The starting design is a nanobody modelled against a helix-turn-helix domain-containing protein from Burkholderiales. It holds the target with all three complementarity-determining loops (CDRs) and a little of its framework. Structures and outcomes alike are computed rather than measured, with each effect on binding predicted by evaluating a model of the interface.

The target sequence: MANGRRGRSKRDLSREPGGFVAMPWLVMDSTAYLNLSHTARSLLLELARQLRPDNNGQLLASRAHLLKRGWRSADVIDRAKRELLNSELIVETVKGHRPNKASWFAVTWRLLDHHPSYDAGVQSTFRRGAYSQIQNAALSPSDGPKSI

The starting nanobody: QVQLQESGGGLVQAGGSLRLSCAASGNLSSINVMGWYRQAPGKERELVASISEYGRTYYADSVKGRFTISRDNAKNTVYLQMNSLKPEDTAVYYCAASEAPGILAFIEGAGAKTYWGQGTQVTVSS

Predicted starting complex, target first:
């Protein structure tokens, strides 16, 4: 349940104009989130700050972007990014490489927004809730090693 | 093209240990998850354990606390340490490598490209 879930016929004067970062309580109470370092929680907030209605999958965690946000150490950024990827609170939708290609990310508490440039398979296999506890396996690929 | 080679299977007494290895080769740039499945005679193939490229792991309930999956990125190799083996663990064990972006997608991933090894037999005698 989100605090912003109320009917209104007028501007909500209880908060600053200009928008907000919506972080679901289910995410914040998850083992994935609670196990994050404080630095990784700060990086997650920077990624969530970028969210618009249609851009989940194009979020940036590059050094160039984060320098503008007050981050300074590449090592600190890299460690925080690895924590978030390990937790699967984010997924890498475009794998970048030096020198010219930045990685793109999606948060996994929202659906993935469509984009033609995602790496192969990302659009069709993305799962909302990837950070959550995993249930029993439901599927095995139909194609086994002896059938090829 | 991805090739997977399993090793480390064999015959072991109940309570014993084995370590399976899966060496991956070829174009691994799109491989994000690796794991182990097993299939006993007359049964469906089941997921045993998986590990993402960033270290997140998953274990089937039947093996939690007894099996440990790990990876050595320098060797492109994934290991399954199997302790406290039971006769019920008898199966052919298959290594899998997947383009799914994470563990949940791998487990549920209809449509993700998955590569398989040839399998290695593990037999646990009582």
């Amino acid at each position: 349940m989100a605090n912003g879930r109320r009917g209104r016929s007028k501007r909500d004067l209880s908060r600053e104009p200009g928008g907000f970062v919506a972080m679901p309580w289910l995410v914040m109470d998850s083992t994935a989130y609670l196990n994050l370092s404080h630095t990784a929680r700060s990086l997650l907030l920077e990624l969530a700050r970028q969210l618009r209605p249609d851009n989940n999958g194009q979020l940036l965690a590059s050094r160039a972007h984060l320098l503008k946000r007050g981050w300074r150490s590449a090592d600190v950024i890299d460690r925080a990014k690895r924590e978030l990827l390990n937790s699967e609170l984010i997924v890498e939708t475009v794998k970048g490489h030096r020198p010219n290609k930045a990685s793109w990310f999606a948060v996994t508490w929202r659906l993935l927004d469509h984009h033609p440039s995602y790496d192969a398979g990302v659009q069709s296999t993305f799962r909302r809730g990837a950070y959550s506890q995993i249930q029993n396996a439901a599927l095995s690929p139909s194609d086994g090693p002896k059938s090829i | 093209q991805v090739q997977l080679q399993e090793s480390g299977g064999g015959l072991v007494q109940a309570g014993g240990s084995l370590r399976l290895s899966c060496a991956a080769s070829g174009n691994l740039s799109s491989i994000n998850v690796m794991g182990w499945y097993r299939q006993a005679p007359g049964k469906e193939r089941e997921l045993v354990a998986s590990i993402s490229e960033y270290g997140r792991t998953y274990y089937a309930d039947s093996v939690k606390g007894r099996f440990t999956i790990s990876r050595d990125n320098a060797k492109n190799t994934v290991y399954l340490q199997m302790n406290s083996l039971k006769p019920e663990d008898t199966a052919v064990y298959y290594c899998a490598a997947s383009e799914a972006p994470g563990i949940l997608a791998f487990i549920e991933g209809a449509g993700a490209k998955t590569y398989w090894g040839q399998g290695t037999q593990v037999t646990v005698s009582s």

Residues are numbered sequentially along each chain, not by an antibody scheme. Ser29 and Asn32 of CDR1 and Glu53 of CDR2 gather around the target's Lys95. Also in CDR2, Tyr54 rests on the target's helical Leu85 and Asn86, and Arg56 forms a salt bridge with its Glu88. CDR3 lies across a long target loop bearing Thr125, Arg127, Ala130 and Ile134, while framework residues Tyr94 and Trp116 meet the target's Pro145. Every edit below is made in the nanobody, and each mutant is compared with the working design, the best found up to that point.

The first mutant combines Glu53→Tyr, at the salt bridge to the target's Lys95, with Leu104→Gly, at a side chain lying against the target's Ala130. The modelled interface deteriorates sharply, and no reliable pose emerges. Losing a charge pair and a nonpolar contact together may be too costly, but the two effects cannot be separated.

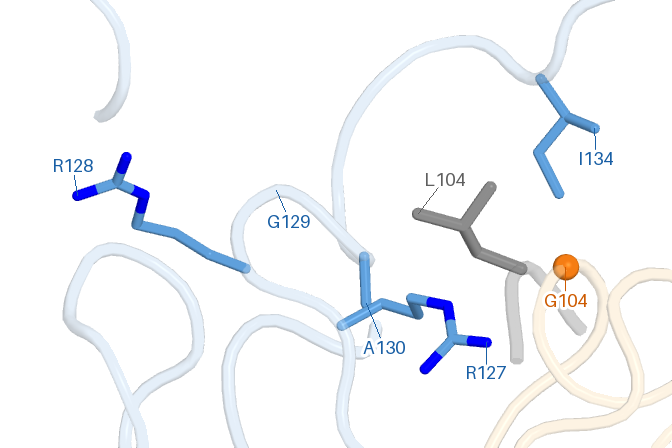
Leu104→Gly laid onto the earlier pose near target Arg127, Ala130 and Ile134, with the old side chain gray, the new residue orange and the target's residues blue. In every panel, a dashed line is a polar contact in that particular model; some don't hold up in repeat predictions, and the text doesn't count them.

Ala100→Thr enlarges a CDR3 residue that only grazes the target's Thr125. The modelled interface is essentially unchanged, and Ala100 stays. The threonine does settle against Thr125, so there seems to be room for it, though no advantage in this setting.

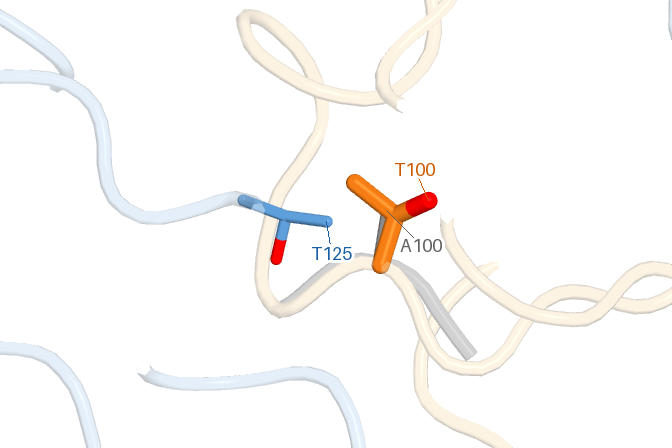
Ala100→Thr beside target Thr125.

Gly102→Phe puts an aromatic ring where CDR3 just brushes the target's Glu88. Here the modelled interface deteriorates severely, leaving no trustworthy pose. One possibility is that the loop, as it sits in this design, cannot accommodate the added bulk.

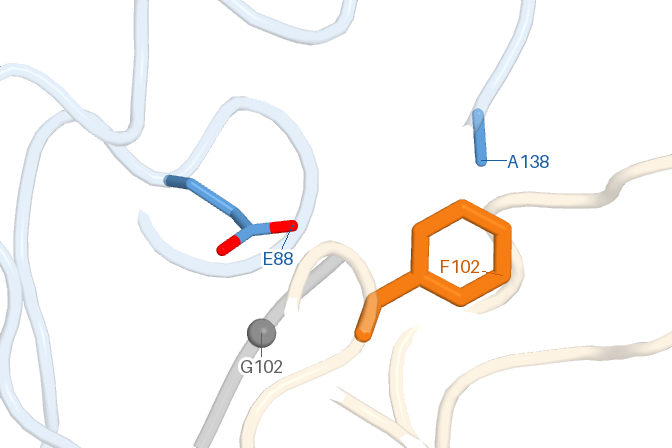
Gly102→Phe with target Glu88 and Ala138.

The next mutant pairs the same Gly102→Phe with Ile31→Asn, at a CDR1 residue in faint contact with the target's Lys95. The modelled interface improves, and both edits enter the working design. The nanobody shifts its pose: Asn31 hydrogen-bonds to the backbone of target Glu92, and Phe102 nestles among target Glu88, Val91, Thr108, Thr125, Phe126 and Ala130. Ser30 now rests on Lys95, while Ser29 and Asn32 lose their hydrogen bonds to it. Since the phenylalanine fails alone, Asn31 plausibly supports a placement that lets the ring reach this largely nonpolar pocket. Asn31 is not tested by itself, so the gain belongs to the pair.

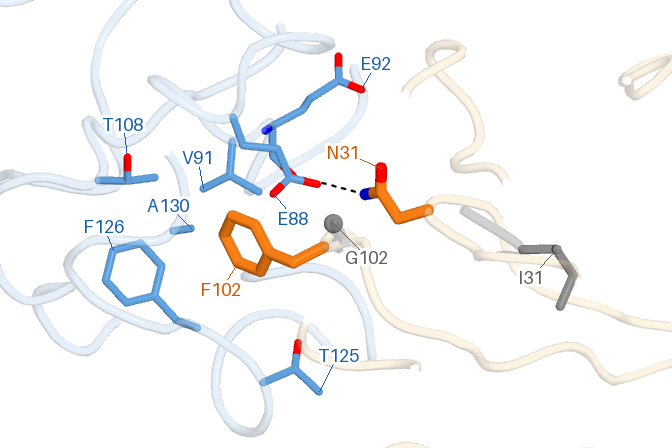
Gly102→Phe and Ile31→Asn with target Glu88, Val91, Glu92, Thr108, Thr125, Phe126 and Ala130.

Ala100, which now sits against the target's Thr125, is the site of Ala100→Tyr. The result is a steep deterioration of the modelled interface, with no dependable pose. A position that accepts threonine may simply be too confined for a ring.

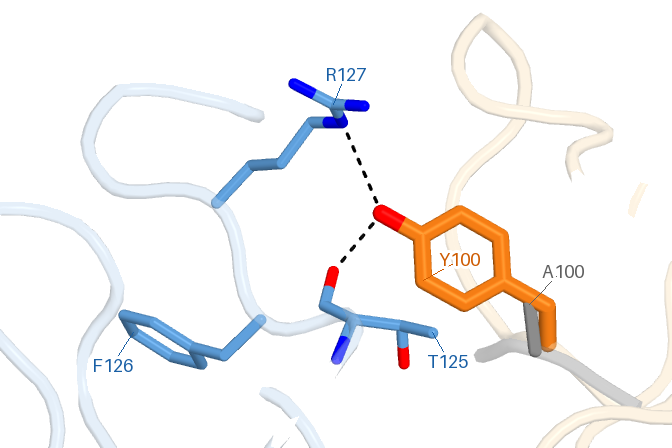
Ala100→Tyr near target Thr125, Phe126 and Arg127.

Ala100→Val revisits that contact with Thr125, together with Phe102→Tyr in the pocket around the target's Val91 and Phe126. The modelled interface deteriorates drastically, and the nanobody cannot be placed with confidence. Valine is about the size of the tolerated threonine, which casts suspicion on the cost of burying a tyrosine hydroxyl. Either edit could be responsible, however.

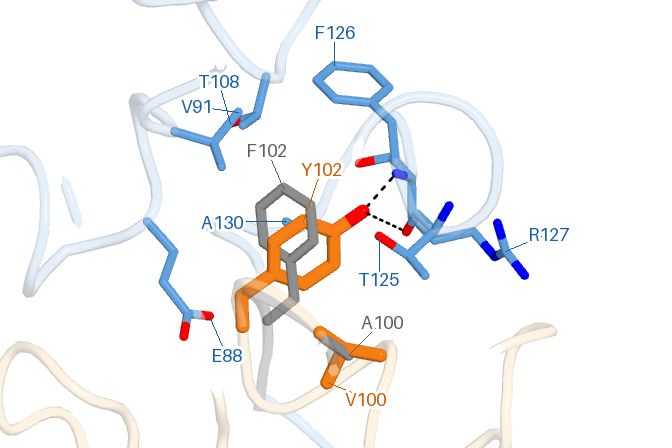
Phe102→Tyr and Ala100→Val with target Glu88, Val91, Thr108, Thr125, Phe126, Arg127 and Ala130.

Ser30→His alters the CDR1 residue resting on the target's Lys95. It comes with Leu104→Gly, which removes a side chain now lying against target Arg127 and Gln133. Together they improve the modelled interface, and both are carried forward. His30 keeps the Lys95 contact and reaches the target's Asp119 with a hydrogen bond. Gly104 only skims target Ile134, and the nanobody's Arg56 gains a hydrogen bond to the backbone of target Tyr131. The imidazole's longer polar reach may help, as may a more flexible CDR3, but neither edit is isolated. The leucine, at least, is dispensable in this design.

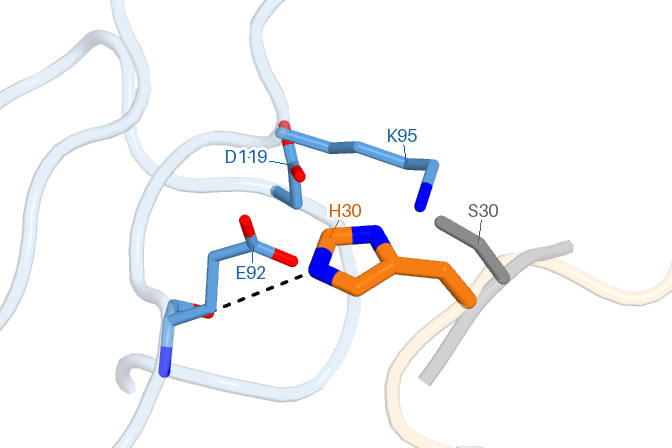
Ser30→His with target Glu92, Lys95 and Asp119.

Ser29→Pro changes a CDR1 residue that no longer has a lasting contact with the target. The modelled interface holds level, and the edit is not adopted. Proline makes no steady contact either, and the loop apparently tolerates its backbone constraint without profiting from it.

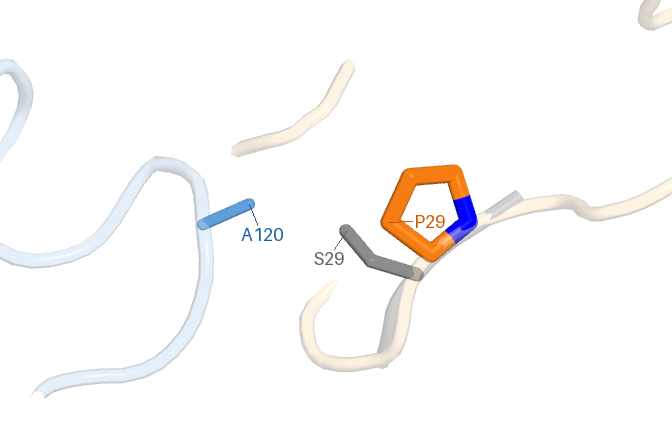
Ser29→Pro near target Ala120.

Ile107→Leu moves the branch point of a CDR3 side chain that leans on the target's Leu139. With no appreciable change in the modelled interface, the isoleucine remains. The leucine has no consistent partner, which suggests that the Leu139 contact contributes little.

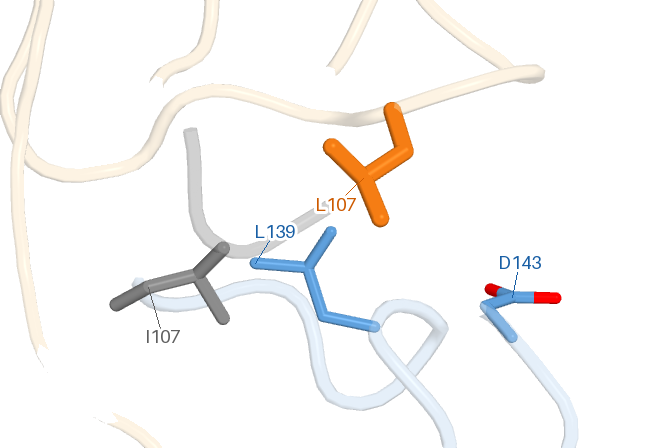
Ile107→Leu, with the old binder laid onto the new pose, near target Leu139 and Asp143.

Gly104→Ser adds a small polar side chain where the glycine skims the target's Ile134. The modelled interface is neither better nor worse, so the working design keeps glycine. Ser104 lightly touches target Arg127 and Ile134, and framework Arg45 gains a backbone hydrogen bond to target Ser140. Glycine's special flexibility therefore seems unnecessary here.

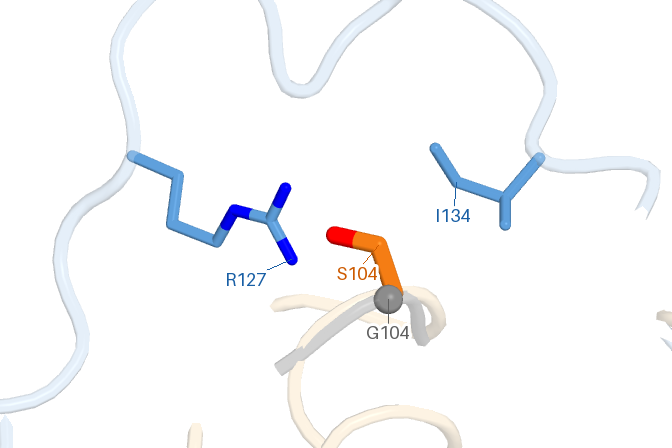
Gly104→Ser with target Arg127 and Ile134.

Thr114→Val exchanges a hydroxyl for a methyl group in a CDR3 residue with no regular target contact. The modelled interface deteriorates, and the edit is dropped. Valine also stays clear of the target, while framework Tyr37 gains a hydrogen bond to the backbone of target Leu139. These contacts do not explain the loss, though the hydroxyl may help shape the nanobody's own loop.

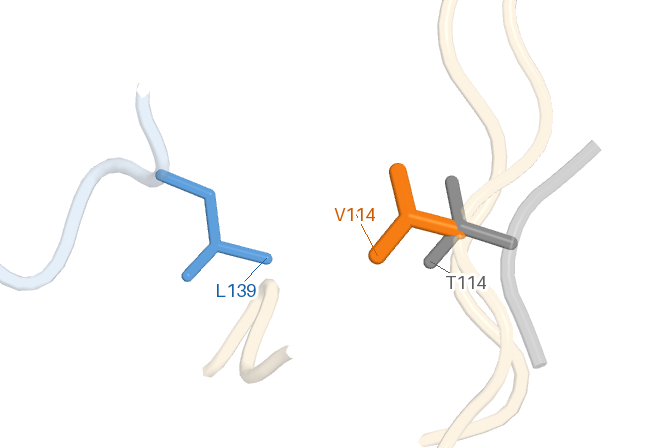
Thr114→Val near target Leu139.

Tyr58→Trp and Ala112→Asn enlarge two residues at the margin of the interface. The CDR2 tyrosine grazes the target's Asn136 and Ala137, and the CDR3 alanine grazes its Thr125. The modelled interface comes out much the same, and neither edit is kept. Trp58 lies against target Gln135 and Ala137 and hydrogen-bonds to the Gln135 backbone, while Asn112 meets Thr125. Additional contacts along these edges need not translate into stronger predicted binding.

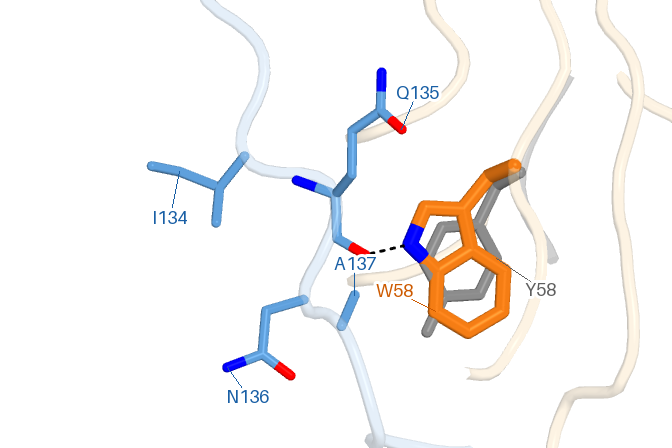
Tyr58→Trp with target Ile134, Gln135, Asn136 and Ala137.

Glu53→Arg reverses the charge of a CDR2 residue that once paired with the target's Lys95 but by now has no persistent partner. The modelled interface improves, and Arg53 joins the working design. Direct contacts offer no explanation: the arginine has no steady partner either, and His30 loses its hydrogen bond to target Asp119. A longer-range attraction to acidic target residues such as Glu88 and Glu92 is conceivable, but remains conjecture.

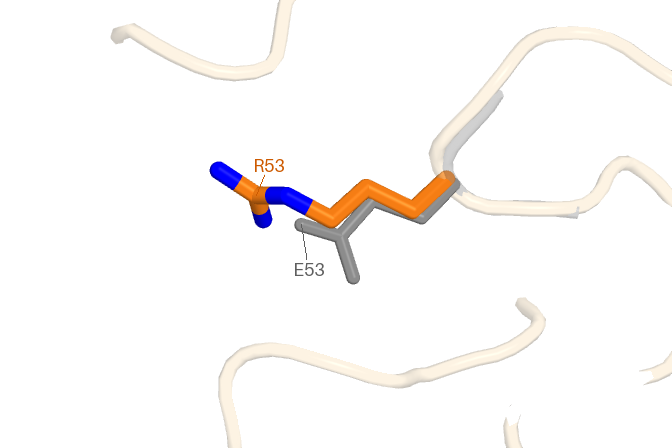
Glu53→Arg, with no target residue close enough to be drawn.

Ile103→Thr makes a CDR3 residue smaller and more polar. The isoleucine presses against the target's Ile134 and hydrogen-bonds through its backbone to target Glu88. This mutant's modelled interface deteriorates, so Ile103 is retained. Threonine preserves the backbone bond but trades the Ile134 packing for a hydrogen bond to target Gln133. CDR2 also gains contacts with Gln133, while Tyr54 loses its bond to target Glu92 and Arg56 loses those to the backbone of Ala130 and Ser132. The isoleucine pairing probably helps hold the target loop in a useful position, which the new polar contacts fail to do.

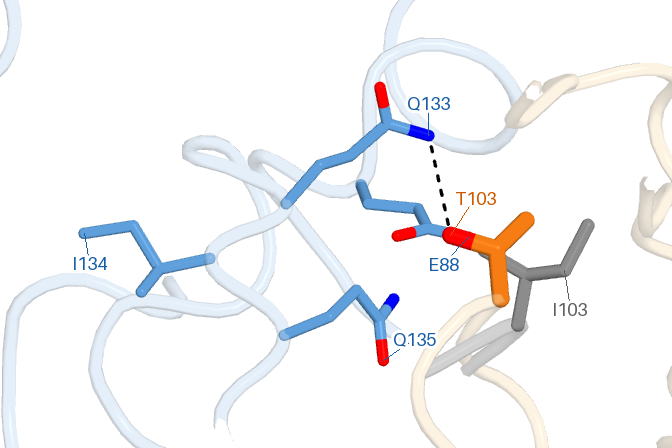
Ile103→Thr with target Glu88, Gln133, Ile134 and Gln135.

Phe102→Ser removes the ring seated among the target's Glu88, Val91, Thr108, Phe126 and Ala130. The modelled interface deteriorates, and the phenylalanine stays. Serine makes only glancing contact with Glu88 and Ala130, and a new contact between the nanobody's Ala105 and target Thr125 does not compensate. This single edit shows that the ring contributes in the present pose, most likely by burying nonpolar surface.

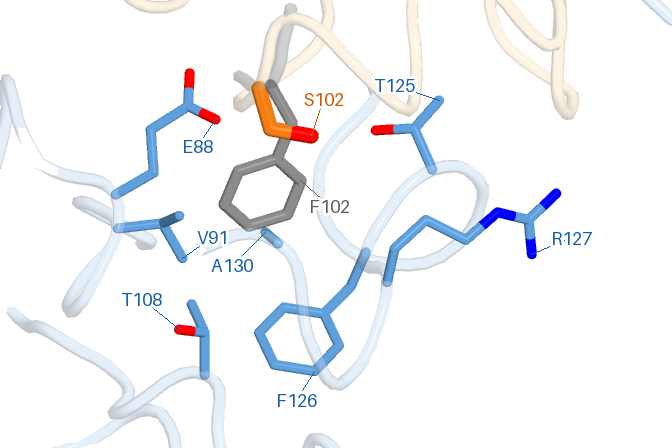
Phe102→Ser with target Glu88, Val91, Thr108, Thr125, Phe126, Arg127 and Ala130.

Ala100→Thr returns, now in a design whose alanine sits against the target's Thr125. This time the modelled interface improves, and the edit is kept. Thr100 both packs against Thr125 and hydrogen-bonds to it, while the nanobody's Pro101 and Ala105 gain contacts with target Val122 and Thr125, respectively. The gain comes despite the loss of the Tyr54 bond to target Glu92, the Arg56 bond to the Ser87 backbone and the Phe102 contact with Glu88. The intervening edits have probably brought the hydroxyl within bonding reach, which would explain why the same substitution was neutral earlier.

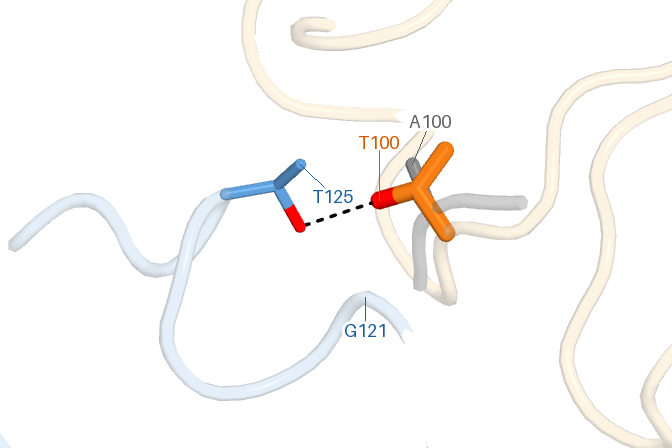
Ala100→Thr with target Gly121 and Thr125.

Ala105→Asn puts an amide in place of another methyl group touching the target's Thr125. A deterioration of the modelled interface follows, and the alanine is retained. Asn105 hydrogen-bonds to the Thr125 backbone, but the pose shifts. Some contacts appear, including the Tyr54 bond to target Glu92, while Arg56 loses its bonds to the backbone of target Ala130 and Ser132, and Pro101 leaves target Val122. Accommodating the larger, polar side chain seems to cost more than its hydrogen bond returns.

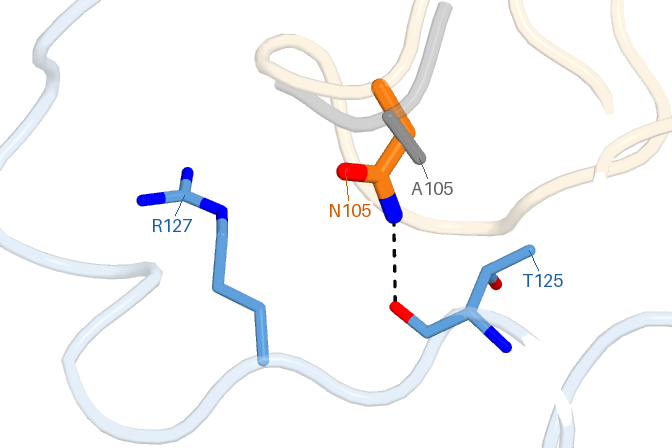
Ala105→Asn with target Thr125 and Arg127.

Tyr54→Lys replaces the CDR2 ring that covers the target's Leu85 and Asn86, at a residue whose backbone also hydrogen-bonds to Asn86. The modelled interface deteriorates greatly, and no credible pose is found. A flexible, charged lysine is probably a poor substitute for a flat aromatic surface on this helix. Tyr54 remains.

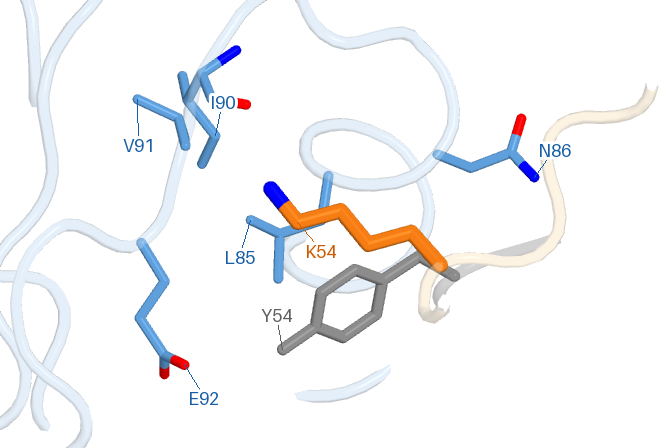
Tyr54→Lys laid onto the earlier pose with target Leu85, Asn86, Ile90, Val91 and Glu92.

The best design overall carries Ser30→His, Ile31→Asn, Glu53→Arg, Ala100→Thr, Gly102→Phe and Leu104→Gly. Its modelled interface is confidently predicted and much improved over the start.

The final nanobody: QVQLQESGGGLVQAGGSLRLSCAASGNLSHNNVMGWYRQAPGKERELVASISRYGRTYYADSVKGRFTISRDNAKNTVYLQMNSLKPEDTAVYYCAASETPFIGAFIEGAGAKTYWGQGTQVTVSS

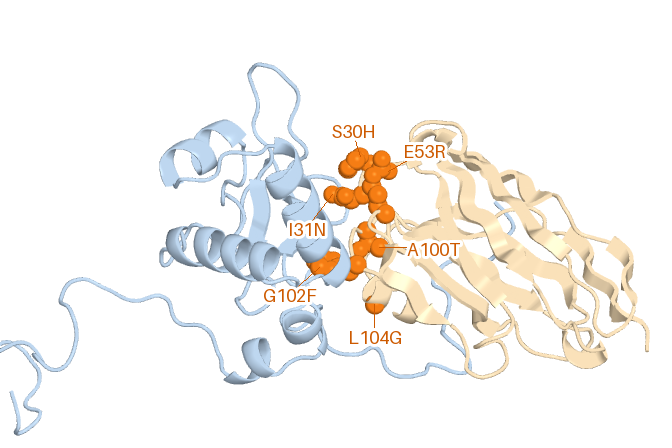
The whole final complex, with the target pale blue, the nanobody pale orange and the side chains that differ from the start shown as orange spheres.

For this target, the predictions favor a binder with well-fitted aromatic and nonpolar anchors. Phe102 fills the pocket formed by the target's Val91, Thr108, Thr125, Phe126 and Ala130, but is favored only in the company of Asn31, which bonds to the backbone of target Glu92. Tyr54 covers the target's Leu85 and Asn86, and Ile103 supplies a hydrophobic partner for its Ile134. Beside target Thr125, the predictions prefer compact side chains: threonine at 100, which can hydrogen-bond, and alanine at 105.

Polar contacts surround these anchors in the final model. Arg56 pairs with the target's Glu88 and binds the backbone of its residues 130 to 132, and Glu108 pairs with target Arg127, although neither is tested by an edit. His30 against target Lys95 and a small residue at 104 are favored as a pair. Arginine at 53 and threonine at 114 are preferred for reasons the contacts do not reveal, while the edits tried at 29, 58, 107 and 112 make little difference.

The predictions argue against a ring at 100, lysine at 54, asparagine at 105 and small polar replacements for the anchors at 102 and 103. They also warrant caution with tyrosine at 53 or 102 and valine at 100, each seen only in an unfavorable pair. Above all, they discourage gaining a hydrogen bond at the expense of a snug nonpolar contact.